Mutating an antibody Fv against a Streptomyces helix-turn-helix regulator

The target, a helix-turn-helix transcriptional regulator from Streptomyces: MPRVIPPDPRLLERRRRIAAQIRAARLHANLSQQDVIRRTGMDRSAYQDVEAGRTSPLLDNLLRISDAIGVPLSDLVREEGPPASGSP

The starting antibody Fv: VH: QVQLVQSEAEVKKPGSSVKVSCKASGGTFNNYDISWVRQAPGQGLEWMGGIIPIFGTTNYAQKFQGRVTITADKSTSTAYMELSSLRSEDTAVYYCARGMIITPGLQPLGMDYWGQGTLVTVSS VL: DIQMTQSPSSLSASVGDRVTITCRASQSVKELLNWYQQKPGKAPKLLIYALDFLRSGVPSRFSGSGSGTDFTLTISSLQPEDFATYYCQQAASSRLTFGQGTKVEIK

Co-folded model of the target and the binder:
């Protein structure tokens, strides 16, 4: 039975920011969600869940998305380092 | 925690200039877009321009092009907005705000931290 | 520059009401639309970014929707702390612009 570790609120916030960055990058590349779905071969609902921040995609799917949009993965996942100590 | 602390309120005469500072603490400065937004009494928000300190790239609203200069000092984590040729209608609270990082050269997703605002009063 | 027009300019509502505020862009801003809340004497606060992403700590009664040129902020059940002025702001252009604001007042 696979073990699911529930994400903490800070992890969920970071996921949503990354998802928003993916959406912004796609839109700036003048691509529809369908364009990225076609280029990646991902299931439609799976891609939509990634872009909505509802799921944590496998690394390979992030790499396929970066290729489909035409930006390096680092541009999609860029964020500041860990927060100041003590934040839940 | 990210904080943006702005310089104190100023009273200026028409035709002069004002330079408002915005010091960032509690996070990185260089990679974030720093925007300047003003609000005249009883009025809405008005974006003036912004800077990305690591690249030094600036962008200005058309209305303020030629009157506004936005700069950044990476060594002190401080952004500055200078508005010249002041008129009475420039009386406003001036805010600095940090945009969210996404990709160099792209617009920020939104302004997630704001300074406390600096009141600039222009009176004859 | 892209003009952002909000409606209504103001509204009166009671606690518990469903409130909708619209924002219209003069040209497509796709889904790159943000919403801010501002209370008197305070700096604006980001509520929603990139169309429908709630900022951390923003209650789930707030939601954003729309596409292209027509956008809506919805408060599903208005609370006493929600009486404020709300602004939309596009981030599709390098020259950012705000709507003129919508003031939500207690009835």
């Amino acid at each position: 039975m696979p073990r699911v570790i529930p994400p903490d609120p800070r992890l969920l916030e970071r996921r949503r920011r990354i998802a928003a960055q993916i959406r912004a990058a796609r839109l700036h590349a003048n691509l529809s969600q369908q364009d990225v779905i076609r280029r990646t071969g991902m299931d439609r609902s799976a891609y939509q869940d990634v872009e909505a921040g509802r799921t944590s995609p496998l690394l390979d799917n992030l790499l396929r998305i970066s290729d489909a949009i035409g930006v390096p993965l680092s541009d999609l996942v860029r964020e500041e380092g860990p927060p100041a100590s003590g934040s839940p | 925690q990210v904080q943006l602390v702005q310089s104190e309120a100023e009273v200026k005469k028409p035709g002069s200039s004002v330079k408002v500072s915005c010091k960032a603490s509690g996070g990185t400065f260089n990679n974030y877009d720093i925007s300047w937004v003003r609000q005249a009494p009883g009025q809405g928000l008005e974006w003036m321009g912004g800077i990305i300190p690591i690249f030094g790239t600036t962008n200005y609203a058309q209305k303020f092009q030629g009157r506004v200069t936005i700069t950044a000092d990476k060594s002190t984590s401080t952004a500055y907005m200078e508005l010249s040729s002041l008129r009475s209608e420039d009386t406003a609270v001036y805010y600095c705000a940090r945009g969210m990082i996404i990709t160099p050269g792209l617009q920020p997703l939104g302004m997630d931290y704001w300074g406390q605002g600096t009141l600039v009063t222009v009176s004859s | 520059d892209i003009q952002m027009t909000q409606s209504p300019s103001s509204l009166s509502a009671s606690v518990g009401d469903r409130v909708t505020i619209t924002c219209r862009a003069s040209q497509s801003v796709k889904e790159l639309l943000n919403w801010y809340q501002q209370k008197p004497g305070k700096a604006p606060k980001l509520l929603i970014y990139a169309l429908d992403f709630l900022r951390s700590g923003v209650p789930s009664r707030f939601s954003g929707s729309g596409s292209g040129t027509d956008f809506t902020l919805t408060i599903s059940s208005l609370q006493p702390e929600d009486f404020a002025t709300y602004y939309c702001q596009q981030a599709a252009s390098s020259r950012l612009t705000f709507g003129q604001g919508t003031k939500v007042e207690i009835k």

The site spans a helical stretch from Glu13 to His28, nearby Asn30, Glu51 and Ala52, and a region from Val71 onward that ends in a long loop. Antibody residues are marked VH or VL and numbered sequentially along each chain; unmarked residues are the target's. All structures and binding outcomes here are computed predictions, not measurements. Each trial is made on, and compared with, the best design so far, called the working design.

Is binding predicted to survive VL Glu31 to Tyr intact? No, it weakens sharply. This CDR-L1 glutamate forms salt bridges with Arg23 and Arg26 and rests against Leu27. With tyrosine, the complex cannot be modelled reliably, so there are no new contacts to read. The large ring may be hard to fit beside the helix. The mutation is dropped.

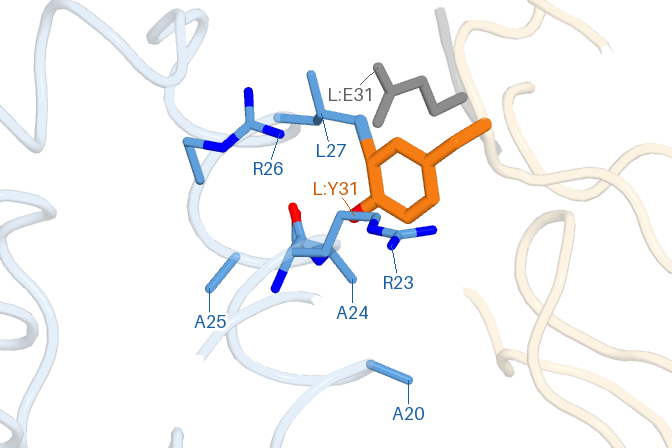
VL Glu31 to Tyr near Arg23, Arg26 and Leu27, with the old side chain gray, the new one orange and target residues blue. Throughout, dashed lines are the polar contacts of just the one model drawn; a bond that most other predictions lack is treated as absent in the text.

If we make VH Met100 to Arg, do we lose predicted affinity? No, it stays about the same. In CDR-H3, methionine's contact with Arg17 gives way to two positive charges close together, and VH Thr103 loses its hydrogen bond to the Asp75 backbone. New contacts elsewhere with Glu13, Ala24 and Arg78 may compensate. The working design keeps methionine.

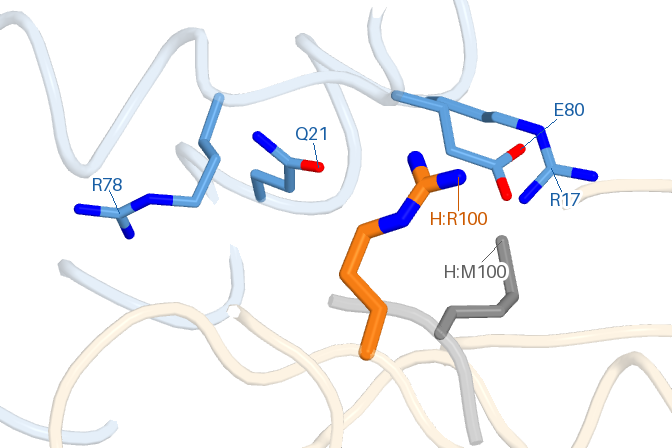
VH Met100 to Arg, with Arg17, Gln21, Arg78 and Glu80.

How would you characterise the impact of VH Phe55 to Ser on the bound state? The modelled complex is stabilised. Neither residue makes a lasting contact with the target from this CDR-H2 position. VL Arg55 no longer sits close to the like-charged Arg17, but the contacts do not really explain the gain. The serine is carried forward.

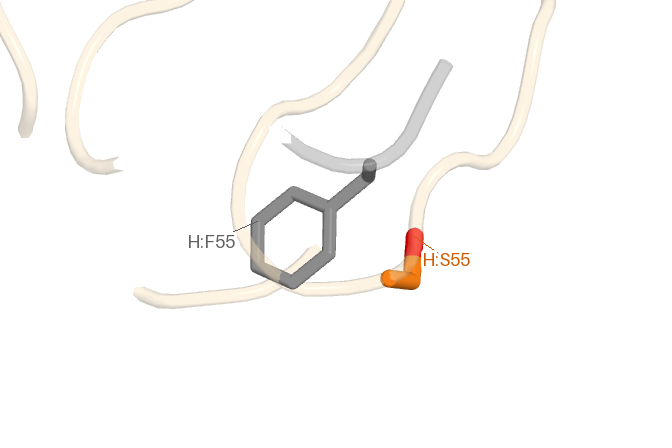
VH Phe55 to Ser, with no target residue near enough to draw.

Does predicted binding come through VL Ala50 to Thr intact? Yes, and it improves. The backbone of this CDR-L2 residue already hydrogen-bonds to Arg23. Threonine keeps that bond and also presses against the arginine, while VL Leu32 gains contact with His28. A slightly larger side chain probably fills spare room beside Arg23. The mutation joins the working design.

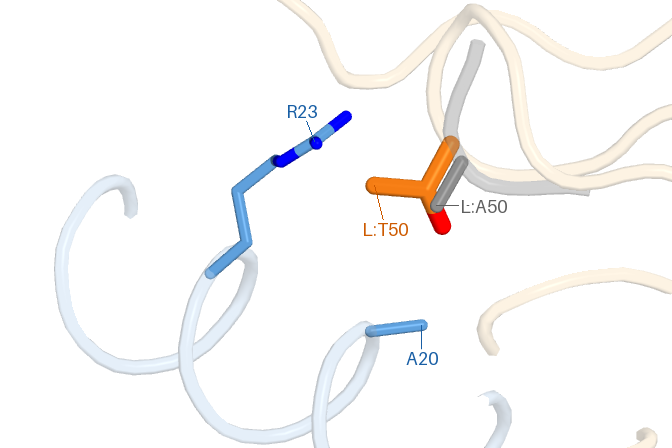
VL Ala50 to Thr beside Ala20 and Arg23.

If we combine VH Arg98 to Glu, VH Ile101 to Phe and VL Tyr49 to Phe, do we lose affinity? Yes, predicted affinity falls. The charge reversal at VH 98, in CDR-H3, replaces a salt bridge to Glu80 with two neighbouring negative charges. VH Phe101 keeps contact with Gln21 but loses Arg17, while VL Phe49, in the framework, touches Arg17 as well as Ala20. Repulsion from Glu80 is a plausible cause, though no mutation is tested alone. All three are dropped.

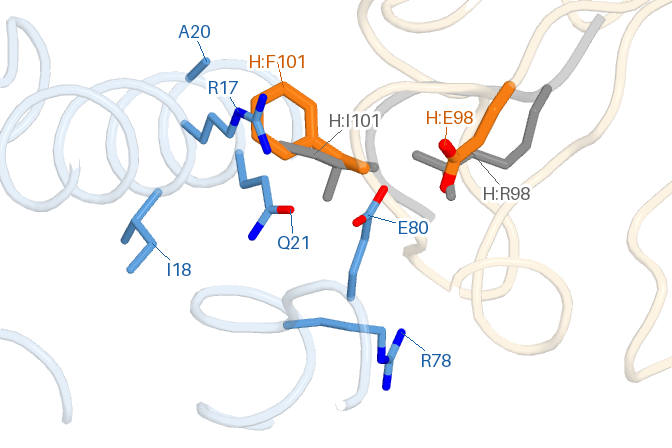
VH Arg98 to Glu and VH Ile101 to Phe, with Arg17, Gln21, Arg78 and Glu80.

What does VL Phe53 to Thr do to the bound state? It is predicted to destabilise it. The CDR-L2 ring lies across Ala19, Ala20, Arg23 and Ala52, whereas threonine only grazes Arg16 and Ala20. Alanines leave a shallow nonpolar surface that a broad ring can cover and a short side chain probably cannot. Phenylalanine stays.

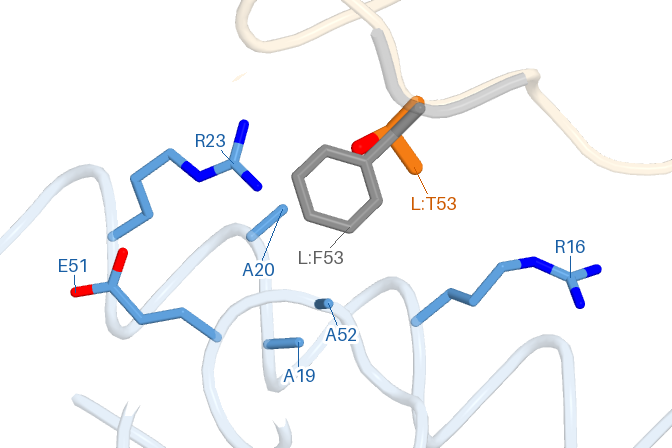
VL Phe53 to Thr, with Arg16, Ala19, Ala20, Arg23 and Ala52.

Is binding expected to survive VL Asp52 to Gln intact? No, it weakens greatly. This CDR-L2 aspartate forms a salt bridge with Arg23, which the neutral glutamine scarcely reaches. The backbone hydrogen bond from VL Thr50 to Arg23 also disappears, as do CDR-H3 contacts with Asp75 and Arg78. The aspartate seems to hold Arg23 in place for its neighbours, and it is retained.

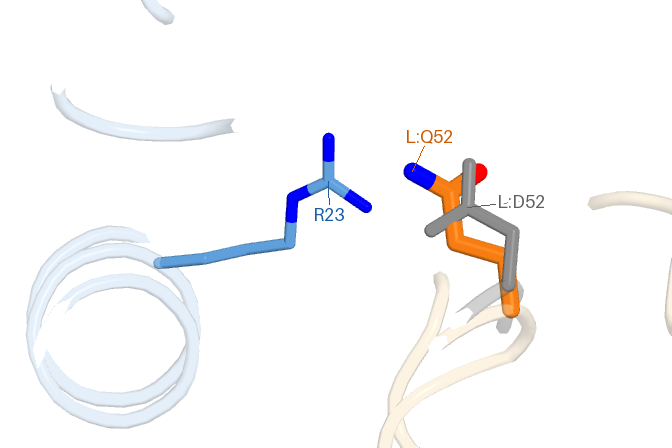
VL Asp52 to Gln facing Arg23.

If we make VL Glu31 to Ala, do we lose affinity? No, predicted affinity is essentially kept. Alanine gives up the salt bridge to Arg23 and most contact with Leu27, but also removes a negative charge near Glu51, which may offset the loss. Since the glutamate is dispensable here, the earlier tyrosine result more likely reflects bulk than lost charge. The working design is unchanged.

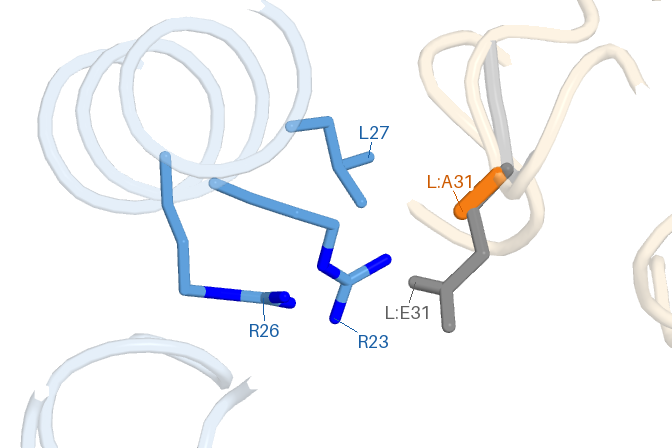
VL Glu31 to Ala near Arg23, Arg26 and Leu27.

How would you characterise the effect of VH Tyr32 to Gln on the bound state? It is about unaltered in the prediction. The CDR-H1 tyrosine leans on Glu80 and hydrogen-bonds to its backbone, while glutamine only brushes it. Those contacts apparently contribute little on balance. Tyrosine remains.

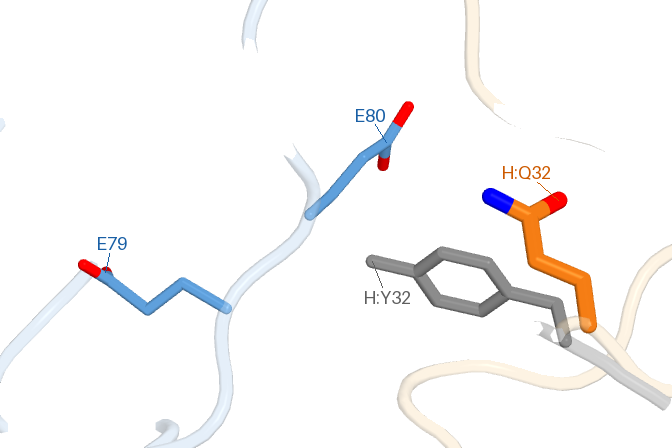
VH Tyr32 to Gln beside Glu79 and Glu80.

Does modelled binding survive VH Tyr32 to Trp intact? Yes, at about the same level. Like tyrosine, tryptophan lies against Glu80 and hydrogen-bonds to it, though VH Leu109 loses contact with Gln21. Together with the glutamine result, this suggests that a ring here is tolerated but not required. The mutation is not adopted.

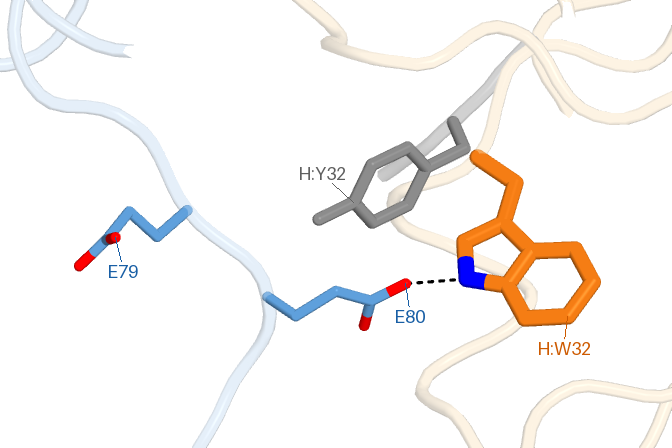
VH Tyr32 to Trp beside Glu79 and Glu80.

If we pair VH Thr103 to Gly with VH Leu106 to Gly, do we lose predicted affinity? No, it holds about level. CDR-H3 gives up the threonine's hydrogen bond to the Asp75 backbone and the leucine's contacts with Ala25 and His28. Other contacts shift, with VH Met100 moving from Arg17 to Glu79 and VH Ile102 reaching Gln21. The more flexible loop may compensate by resettling. Neither glycine is kept.

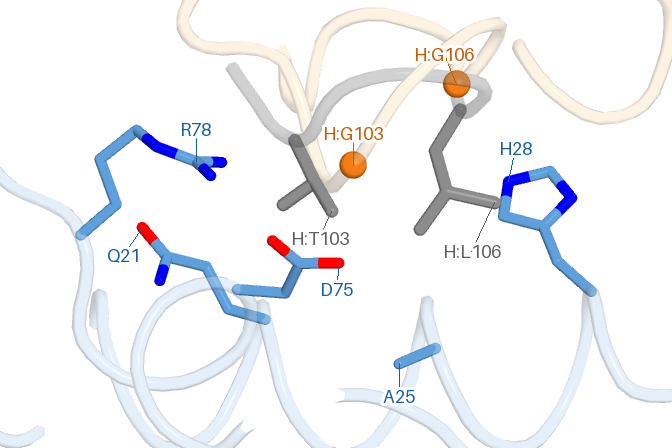
VH Thr103 to Gly and VH Leu106 to Gly, with Ala25, His28, Asp75 and Arg78.

What is the impact of VH Gly27 to Trp with VH Tyr32 to Asn on the bound state? The predicted complex is stabilised. Tryptophan lies against Glu80, which glycine hardly reached, while asparagine gives up most of the tyrosine's contact. VH Asn31 now also touches Glu80 and hydrogen-bonds to its backbone. CDR-H1 appears to find a better grip on the target's loop, although neither mutation can be credited alone. Both are carried forward.

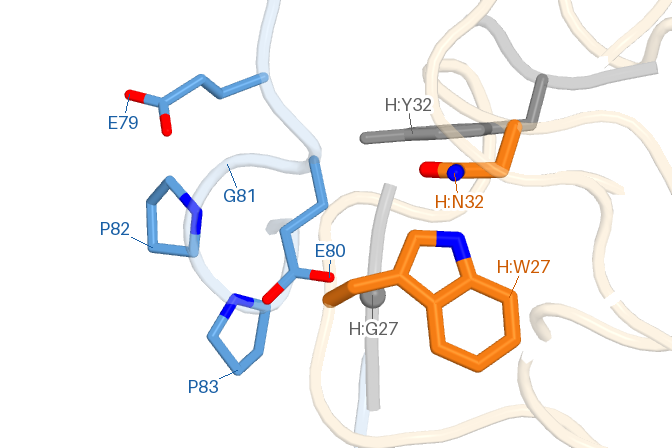
VH Gly27 to Trp and VH Tyr32 to Asn along Glu79, Glu80, Gly81 and Pro82.

Is binding predicted to survive VH Thr28 to Asn, VH Ile101 to Pro and VH Ile102 to Val intact? Yes, and it improves. VH 28 keeps its backbone-to-backbone hydrogen bonds with Glu80 and Pro82 and adds one with Gly81. In CDR-H3, VH Pro101 meets Arg78 and Glu79 where isoleucine met Gln21, and VH Val102 preserves the backbone hydrogen bond to Arg78. VH Asn32 also settles against Glu80. A closer fit along the target's loop may explain the gain, which belongs to the set. All three enter the working design.

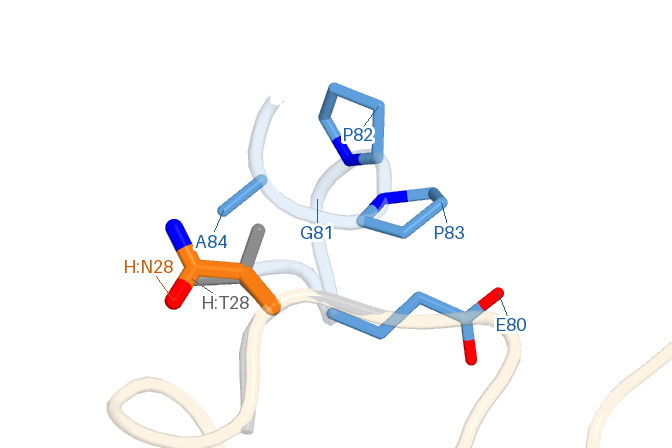
VH Thr28 to Asn beside Glu80, Gly81 and Pro82.

If we make VH Asn32 to Pro and VH Leu109 to Phe, do we lose affinity? Yes, predicted affinity falls steeply. Proline loses the contact with Glu80, and VH Asn28 loses its backbone bonds to Glu80 and Gly81. The CDR-H3 phenylalanine keeps leucine's contacts with Ala20 and Gln21 and adds Ala24. Proline restricts the backbone and lacks an amide hydrogen, so it may distort CDR-H1, but the larger ring could also be responsible. Both are dropped.

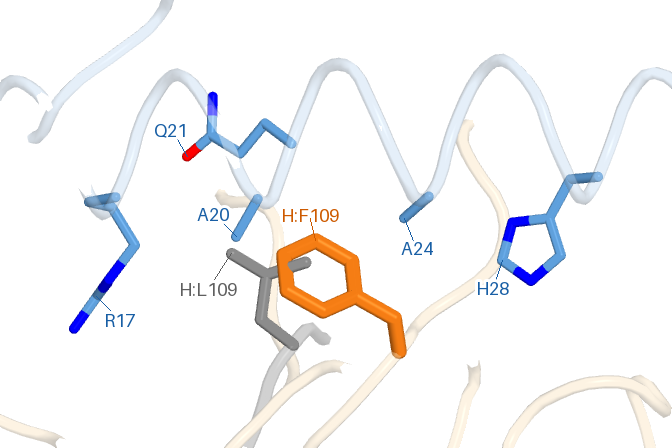
VH Leu109 to Phe, with Ala20, Gln21 and Ala24.

How would you characterise the impact of VH Gly26 to Leu, VL Lys30 to His and VL Leu32 to Val on the bound state? The modelled complex is strongly destabilised. In CDR-L1, histidine still touches Leu27 but loses lysine's hydrogen bonds to Asn30 and the Leu27 backbone. Valine only skims Leu27, where leucine covered Ala24, Leu27 and His28. In CDR-H1, VH Leu26 makes no lasting contact, VH Trp27 leaves Glu80, and VH Asn28 loses its backbone bonds to Glu80 and Gly81. Both loops seem to loosen, so no single mutation can be blamed. None is kept.

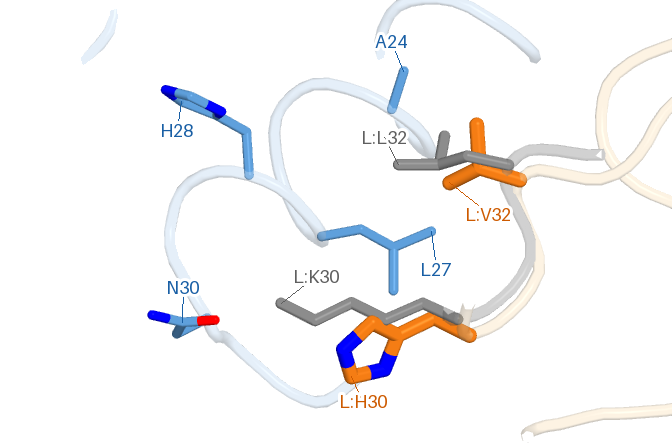
VL Lys30 to His and VL Leu32 to Val, with Ala24, Leu27, His28 and Asn30.

The best design overall carries VH Trp27, Asn28, Asn32, Ser55, Pro101 and Val102, plus VL Thr50. It is predicted to bind far better than the start, with a confidently modelled interface.

Its sequence: VH: QVQLVQSEAEVKKPGSSVKVSCKASGWNFNNNDISWVRQAPGQGLEWMGGIIPISGTTNYAQKFQGRVTITADKSTSTAYMELSSLRSEDTAVYYCARGMPVTPGLQPLGMDYWGQGTLVTVSS VL: DIQMTQSPSSLSASVGDRVTITCRASQSVKELLNWYQQKPGKAPKLLIYTLDFLRSGVPSRFSGSGSGTDFTLTISSLQPEDFATYYCQQAASSRLTFGQGTKVEIK

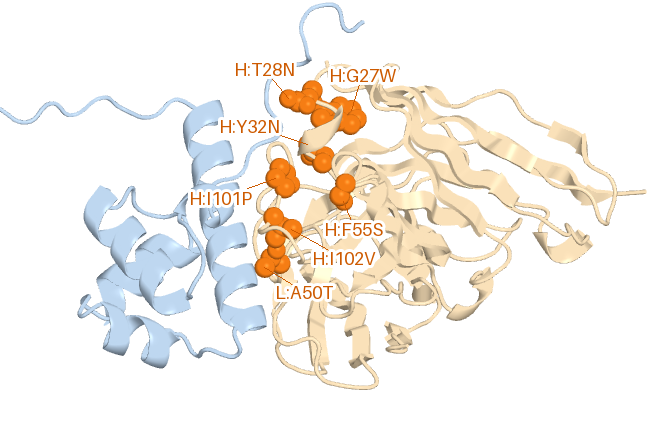
The whole final complex, with the target pale blue, the binder pale orange and side chains that differ from the start as orange spheres.

The predictions favour a binder that holds two regions of this target. Around Arg23, the evidence comes from single mutations: keep the negative charge of VL Asp52, the broad ring of VL Phe53 over Ala19 and Ala20, and a compact threonine at VL 50. VL 31 accepts glutamate or alanine, but tyrosine is best avoided.

Along the loop from Arg78 to Pro82, the evidence comes mainly from combined mutations. It favours VH Trp27 against Glu80, backbone hydrogen bonds from VH Asn28, and VH Pro101 and Val102 beside Arg78. Grouped losses also argue, less firmly, for keeping a positive charge at VH 98, lysine at VL 30 and leucine at VL 32, and against proline at VH 32, leucine at VH 26 and phenylalanine at VH 109. Serine is favoured at VH 55 for reasons the contacts leave unclear, while VH 100, 103 and 106 tolerate the changes tried with little predicted effect.